# Mutating a minibinder against CDP-paratose 2-epimerase

A tryptophan on a loop of CDP-paratose 2-epimerase from Bacteroidota marked this largely hydrophobic site, where a 64-residue helical minibinder was modelled. Nothing was measured experimentally: all structures and effects on binding were computational predictions.

Target sequence: MGVFYFKTEQLLPVDLQTAWSFFSTPGNLALITPPEMDFKTLTALDAGEIYNGLLIDYKVKPLWGIPMNWKTEIRNAQKPFAFTDVQLKGPYRCWEHTHTFTQQENGVLMQDVVKYELPMGVLGNFTHALLVRKKIEALFRYRKAAIERIFNEKGRTA

Starting binder: SRVEEAREVAREAAEVVPPEDAAFLLLQLRGLIERGDPELFERFKRAFRRAIRRKRREKRRRRQ

Computed backbone of the complex, before any changes:
């Protein structure tokens, strides 16, 4: 089993700058991650814009409240159109999550492309790969619903 | 081997949690093996086994 891809998209009822600002703020990730994961951004957030080479540390409880430390690097940031989160420390051998934002007439189309590999997973069995994909699908299903709540319910004060 | 130990913990988990959670547990432990952190691997293996024991008790309680 080699490299896997997961892709999803969502139309956001906001302007491009609002979409960019939300997703390029690392602390906001916790708002769209299942609460049982207790996702916390550990990197000091100087309210700064993301930039290529920015390292972000996370504390995550991905299963049953057991804490783990994850780390990512921002690559290929092209404000306000795209950026990629690359795992440096975490459960995958490879995890590259590219966000793109495209202005459309009635909103911003956000597309997520995740390229991933499993650890020792070039040797992993097919069933394990399918189950991991199922977890990823559930994560993005939650994320999509949370984003809808935030951009519709939060009443975007602006 | 640590790979075999990780698989054993995942099989134990699969008895009490959905299969995708057991697969994610295996992913976590195998990631620690690949990075070569045996102290952290043992710590998480023990933590996961403790959590599995709790889930077994909860599952038995619900069946009563």
């Amino acid at each position: 089993m080699g490299v896997f891809y997961f892709k999803t998209e969502q139309l956001l009822p906001v302007d491009l700058q609002t979409a960019w600002s939300f997703f390029s703020t690392p602390g906001n990730l916790a708002l769209i991650t299942p609460p049982e994961m207790d996702f916390k951004t550990l990197t000091a957030l100087d309210a700064g814009e993301i930039y290529n080479g920015l390292l972000i540390d996370y504390k995550v409880k991905p299963l049953w409240g057991i804490p783990m430390n994850w780390k990512t690097e921002i690559r290929n940031a092209q404000k306000p159109f795209a950026f990629t989160d690359v795992q440096l420390k975490g459960p995958y051998r490879c995890w590259e999550h590219t966000h793109t934002f495209t202005q459309q007439e009635n909103g911003v189309l956000m597309q997520d492309v995740v390229k991933y590999e499993l650890p020792m997973g070039v040797l992993g069995n097919f069933t394990h790969a399918l189950l991991v994909r199922k977890k990823i699908e559930a994560l993005f299903r939650y994320r999509k619903a949370a984003i809808e709540r935030i951009f519709n319910e939060k009443g975007r004060t602006a | 081997s640590r790979v075999e130990e990780a698989r054993e913990v995942a099989r134990e988990a699969a008895e009490v949690v959905p299969p995708e959670d057991a697969a994610f547990l295996l992913l976590q432990l195998r990631g620690l093996i690949e990075r070569g952190d045996p102290e952290l691997f043992e710590r998480f293996k023990r933590a996961f086994r403790r959590a599995i024991r709790r889930k077994r008790r909860e599952k038995r309680r619900r069946r009563q």

The binder's second helix lay along target Leu63, Pro91, Pro119 and Leu131, while its third covered that tryptophan, Trp64, and nearby Ile66. Each candidate was built on the running best and compared with it.

## 1. Ala23Gly

Binder Ala23 touched target Leu131, and its backbone hydrogen-bonded to His128. With glycine there, the candidate was predicted to bind far more weakly. No reliable pose emerged, perhaps because glycine both removed a contacting methyl group and loosened the helix.

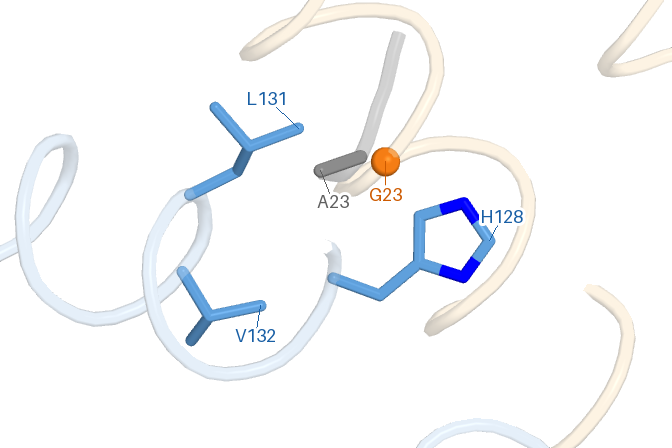
Ala23Gly near target His128, Leu131 and Val132, with the old side chain in gray, the new residue in orange and the target in blue. The close-ups each come from a single predicted structure, whose polar contacts are dashed; the discussion ignores those that don't recur across predictions.

## 2. Ala23Glu and Phe24Ala

Ala23 was changed again, along with binder Phe24, which lay against target Pro62, Leu63 and Lys135. Predicted affinity fell steeply, and the binder's placement became uncertain. A charge beside target Leu131 or the missing aromatic ring could have been responsible.

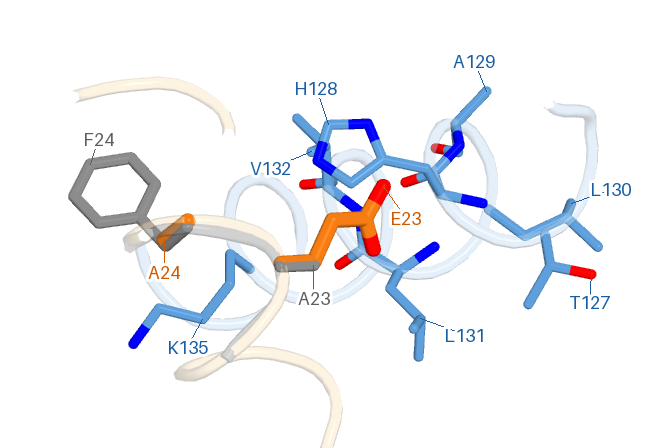
Ala23Glu and Phe24Ala, laid onto the earlier pose, near target His128, Leu131 and Lys135.

## 3. Leu25Ala

Binder Leu25 contacted target Leu63 and Trp64. The alanine variant was predicted to bind more tightly and became the running best. Ala25 kept the Trp64 contact, binder Leu26 reached target Val122, and Ala23 lost its hydrogen bond to His128. The smaller side chain may have let the helix settle differently against the target.

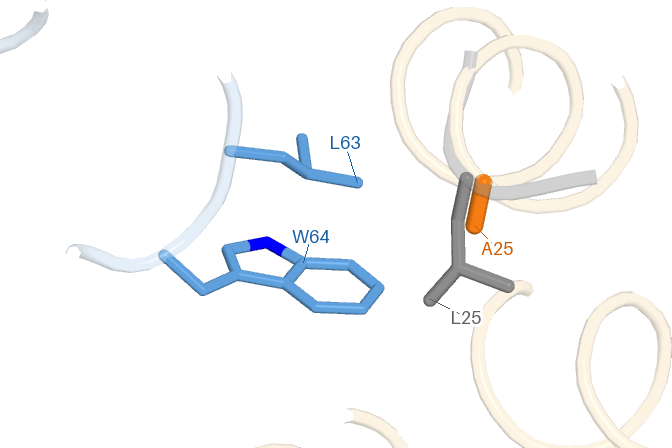
Leu25Ala beside target Leu63 and Trp64.

## 4. Phe44Tyr

In the third helix, binder Phe44 rested on target Ile66 and Met68. Adding a hydroxyl left predicted affinity about the same, so phenylalanine stayed. Tyr44 hydrogen-bonded to the backbone of target Pro67 and kept Met68 but lost Ile66, a trade that apparently came out even.

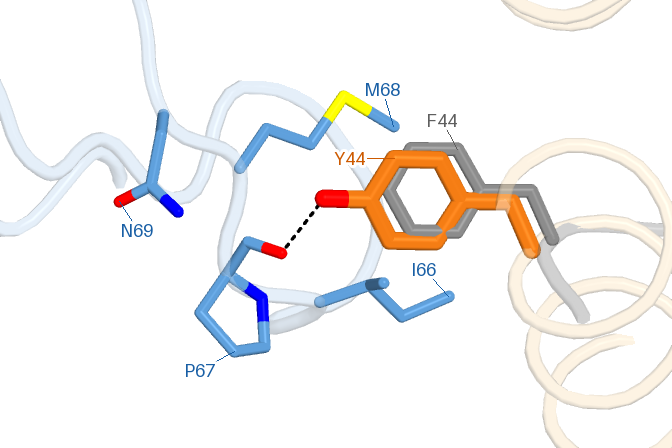
Phe44Tyr with target Ile66, Pro67 and Met68.

## 5. Ala47Ile

Binder Ala47 also touched target Ile66. Isoleucine was expected to bind about equally well and was not kept. It met the same partner, while contacts shifted along the second helix: Ala23's hydrogen bond returned, but those with target Val122 and Val132 weakened from Leu26 and Leu27. The extra bulk seemed tolerated but unnecessary.

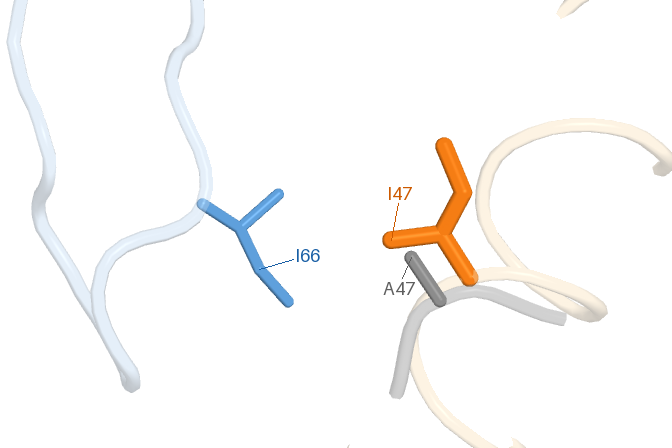
Ala47Ile next to target Ile66.

## 6. Ala13Gln and Pro19Phe

Binder Ala13, in the first helix, touched target Trp64, and Pro19, at the start of the second, touched Leu131. Enlarging both made the candidate much less likely to bind, by the model. It had no dependable pose; crowding at either position was plausible, but the two could not be separated.

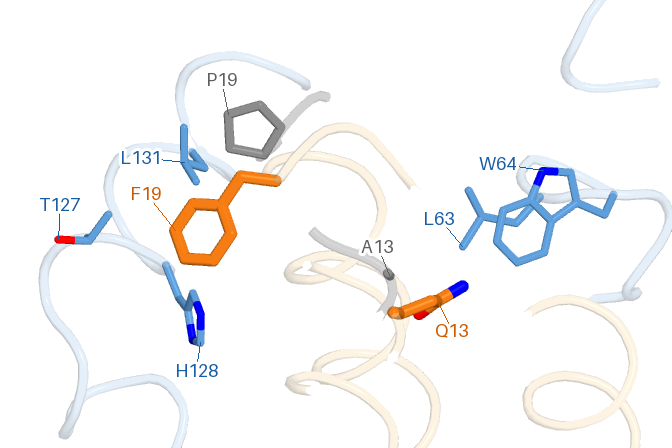
Ala13Gln and Pro19Phe with target Trp64, His128 and Leu131.

## 7. Phe24Tyr and Gly31Ala

Binder Phe24 sat against target Pro62 and Lys135, while Gly31 only grazed Pro91 and Pro119. The double mutant was predicted to bind far worse, and its position could not be trusted. Either a buried hydroxyl or a new methyl beside the prolines might have disturbed a close fit.

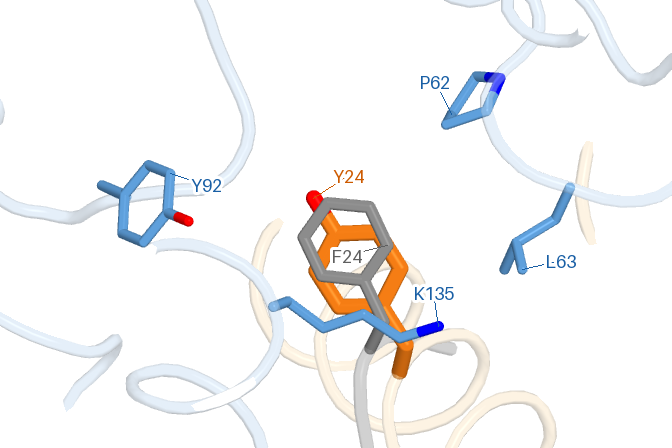
Phe24Tyr among target Pro62, Leu63, Tyr92 and Lys135.

## 8. Leu27Phe and Glu34Gln

Binder Leu27 nestled among target Pro91, Tyr92, Pro119 and Val132. Glu34 formed a salt bridge with target Arg93, touched Pro119 and hydrogen-bonded to the Met120 backbone. A large drop in predicted affinity followed, leaving no convincing complex. The ring may have overfilled the hollow, or the lost charge may have mattered.

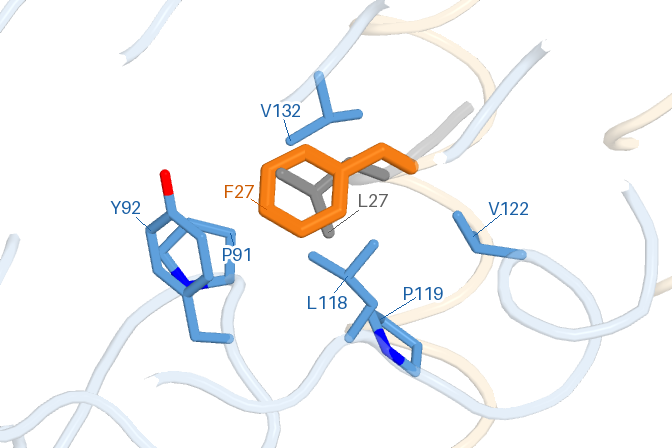
Leu27Phe among target Pro91, Tyr92, Pro119 and Val132.

## 9. Arg54Lys

Binder Arg54, in the third helix, had no persistent target contact. Lysine made little difference to predicted binding and was not adopted. It too stayed clear of the target, as might be expected of a swap that preserved charge, although binder Arg35 gained a hydrogen bond to the target Tyr92 backbone.

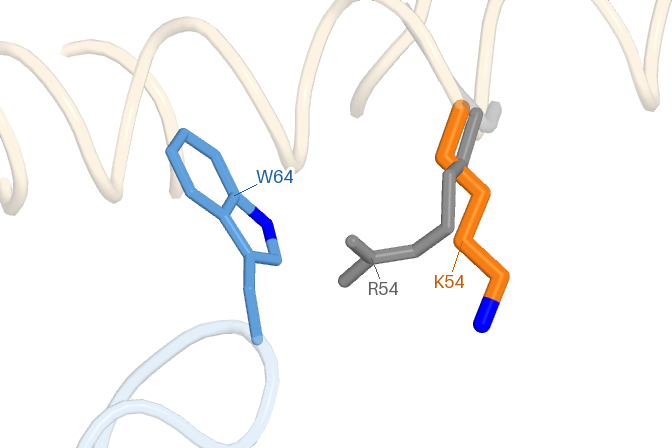
Arg54Lys with target Trp64.

## 10. Ala13Val

This time binder Ala13, against target Trp64, was changed alone. The result was expected to be a far weaker binder and lacked a credible pose. Valine's branched side chain probably fitted poorly in this space or strained the helix. Limited room would also be consistent with the earlier glutamine double mutant.

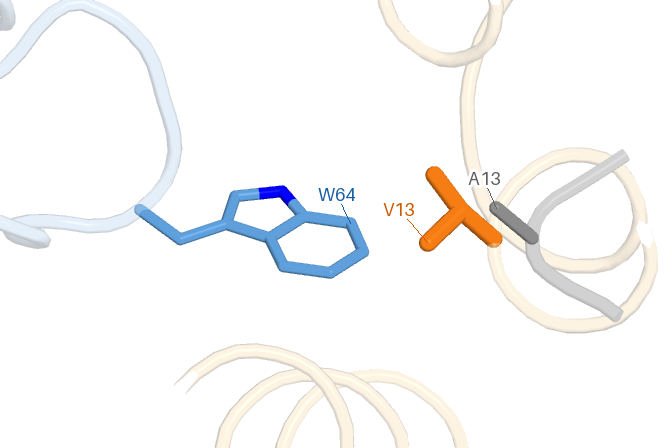
Ala13Val beside target Trp64.

## 11. Gln28Met

Midway along the second helix, binder Gln28 contacted target Met68 and Pro91. Predicted affinity rose with methionine, giving a new running best. Met28 lay against target Pro62 and Leu63 instead, and binder Phe24 picked up Tyr92. A flexible, nonpolar chain probably suited this greasy loop better than an amide.

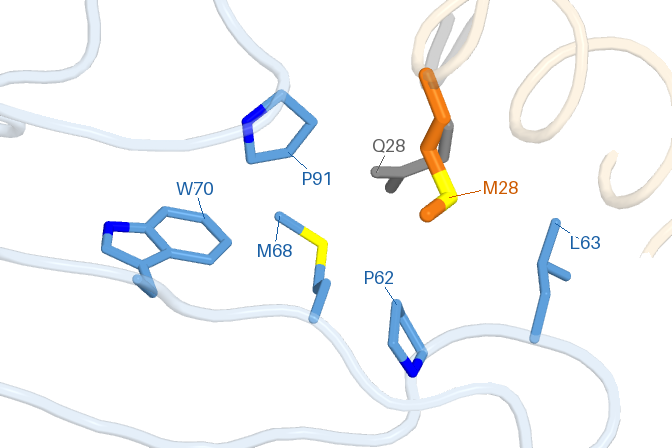
Gln28Met among target Pro62, Leu63, Met68 and Pro91.

## 12. Met28Trp

Binder Met28, now on target Pro62 and Leu63, was replaced by tryptophan. This candidate was predicted to bind worse and was set aside. The ring met target Met68, Gly90 and Pro91 instead, and binder Ile52 lost Trp64. Hydrophobicity alone seemed insufficient; the rigid ring may not have fitted where methionine did.

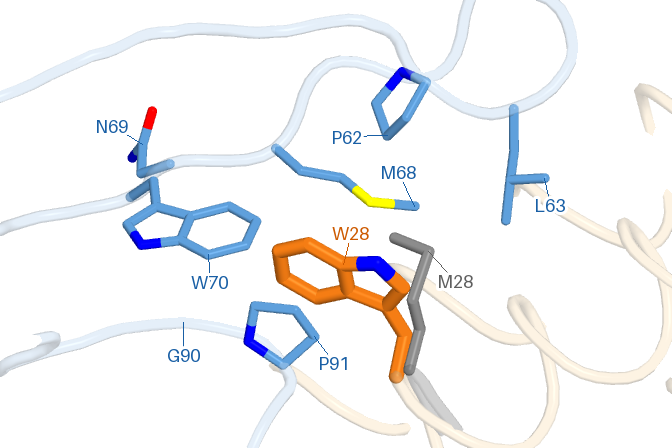
Met28Trp with target Pro62, Leu63, Met68, Gly90 and Pro91.

## 13. Phe48His

Binder Phe48, in the third helix, pressed against target Trp64 and Ile66. With histidine, the model rated binding much less likely. His48 kept the same partners and binder Phe24 lost Tyr92, so contacts alone hardly explained the size of the effect. A polar ring may have been costly to bury here.

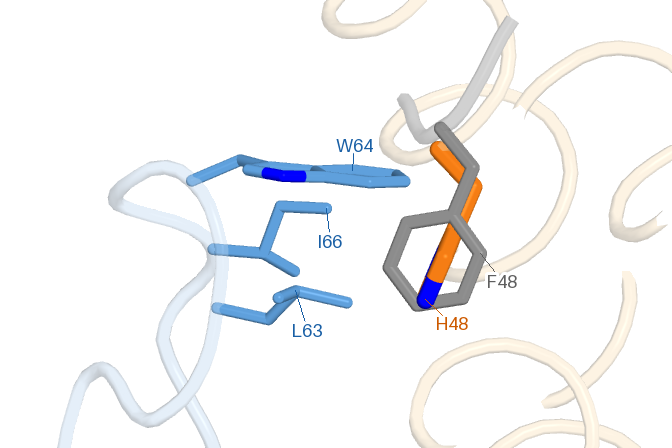
Phe48His with target Leu63, Trp64 and Ile66.

## 14. Arg30Met and Lys55Phe

Binder Arg30 touched target Pro119 and Val122 and hydrogen-bonded to the Met120 backbone; Lys55 lay against Trp64. Together the mutations were predicted to bind more tightly, and both were carried forward. Met30 gave up the hydrogen bond but covered target Pro119, Gly121 and Val122, while Phe55 stayed on Trp64. Replacing charges on nonpolar surfaces probably helped, though neither mutation could be credited alone.

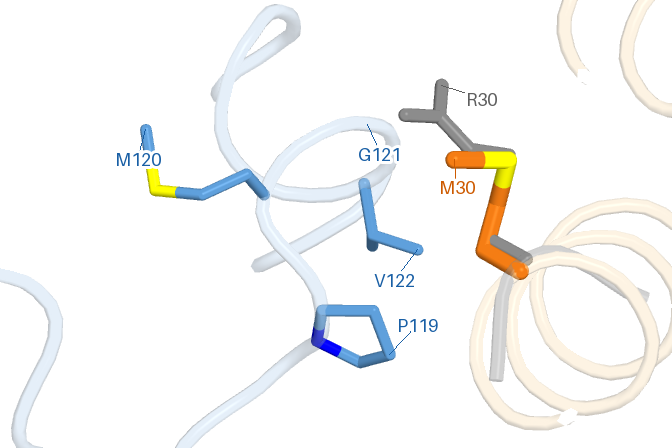
Arg30Met along target Pro119, Met120, Gly121 and Val122.

## 15. Met28Arg

Binder Met28, against target Pro62 and Leu63, was next exchanged for arginine. Predicted affinity fell, so methionine remained. Like glutamine and tryptophan, Arg28 contacted target Met68 and Pro91, suggesting that reaching Pro62 and Leu63 was methionine's advantage. The new charge also found no salt-bridge partner.

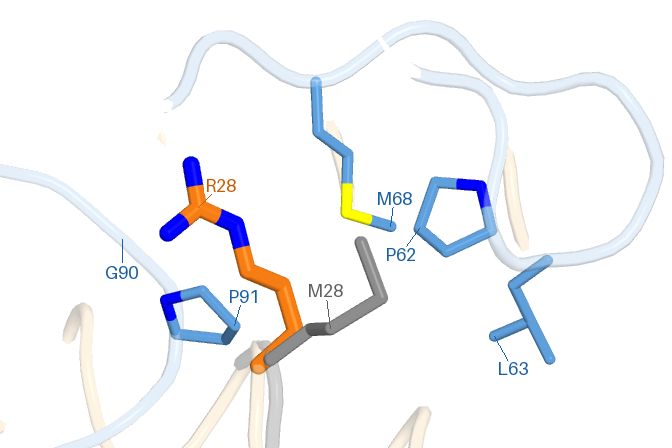
Met28Arg with target Pro62, Leu63, Met68 and Pro91.

## 16. Leu27Val

Binder Leu27 contacted target Pro91, Tyr92, Pro119, Val122 and Val132. Valine was predicted to bind about as well, leaving the running best unchanged. Val27 lost Tyr92 and Val132, while binder Arg7 gained a hydrogen bond to the target Gly121 backbone. The hollow apparently tolerated a smaller aliphatic side chain.

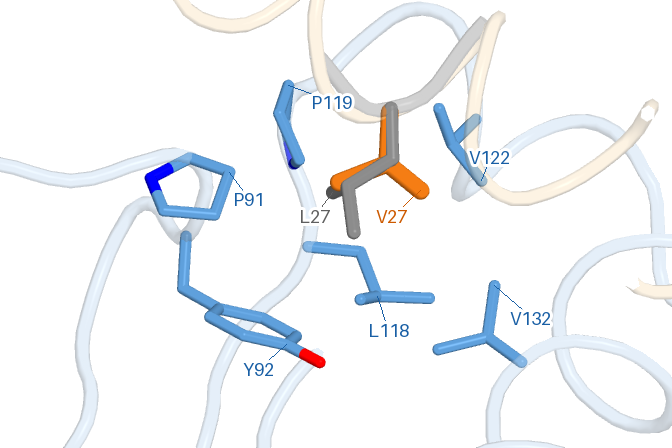
Leu27Val among target Pro91, Tyr92, Pro119, Val122 and Val132.

## The overall best design

Candidate 14, carrying Leu25Ala, Gln28Met, Arg30Met and Lys55Phe, was the overall best. It was predicted to bind far better than the starting design, with a confidently modelled interface.

Final binder: SRVEEAREVAREAAEVVPPEDAAFALLMLMGLIERGDPELFERFKRAFRRAIRRFRREKRRRRQ

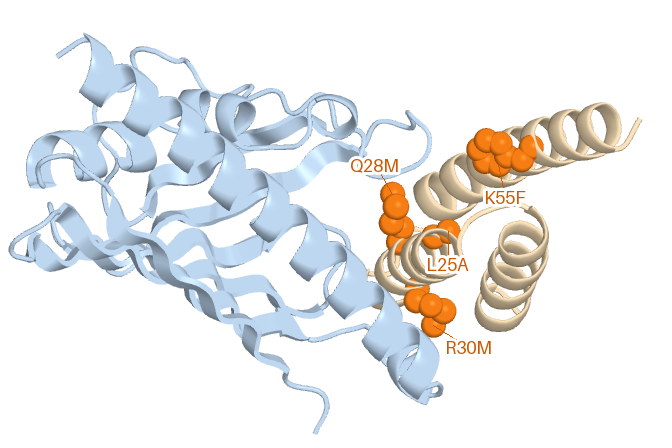
The final complex, with the target in pale blue, the binder in pale orange and side chains that differ from the start as orange spheres.

## What the target wanted

The predictions favored a closely fitted, nonpolar cover for target Trp64, with alanine at binder positions 13 and 25 and phenylalanine at 48. Along the second helix they favored Ala23 against target Leu131, flexible Met28 against Pro62 and Leu63, and leucine or valine at 27. Met30 and Phe55 were favored as a pair. Binder Phe24 and the salt bridges from Asp21 to target Lys135 and from Glu34 to target Arg93 persisted, though none was tested alone.

Binder positions 44, 47 and 54 tolerated the substitutions tried. The predictions argued against valine at 13, glycine at 23, tryptophan or arginine at 28 and histidine at 48. They also disfavored the double mutants that enlarged positions 13 and 19, changed Phe24 along with 23 or 31, or paired Phe27 with an uncharged residue at 34.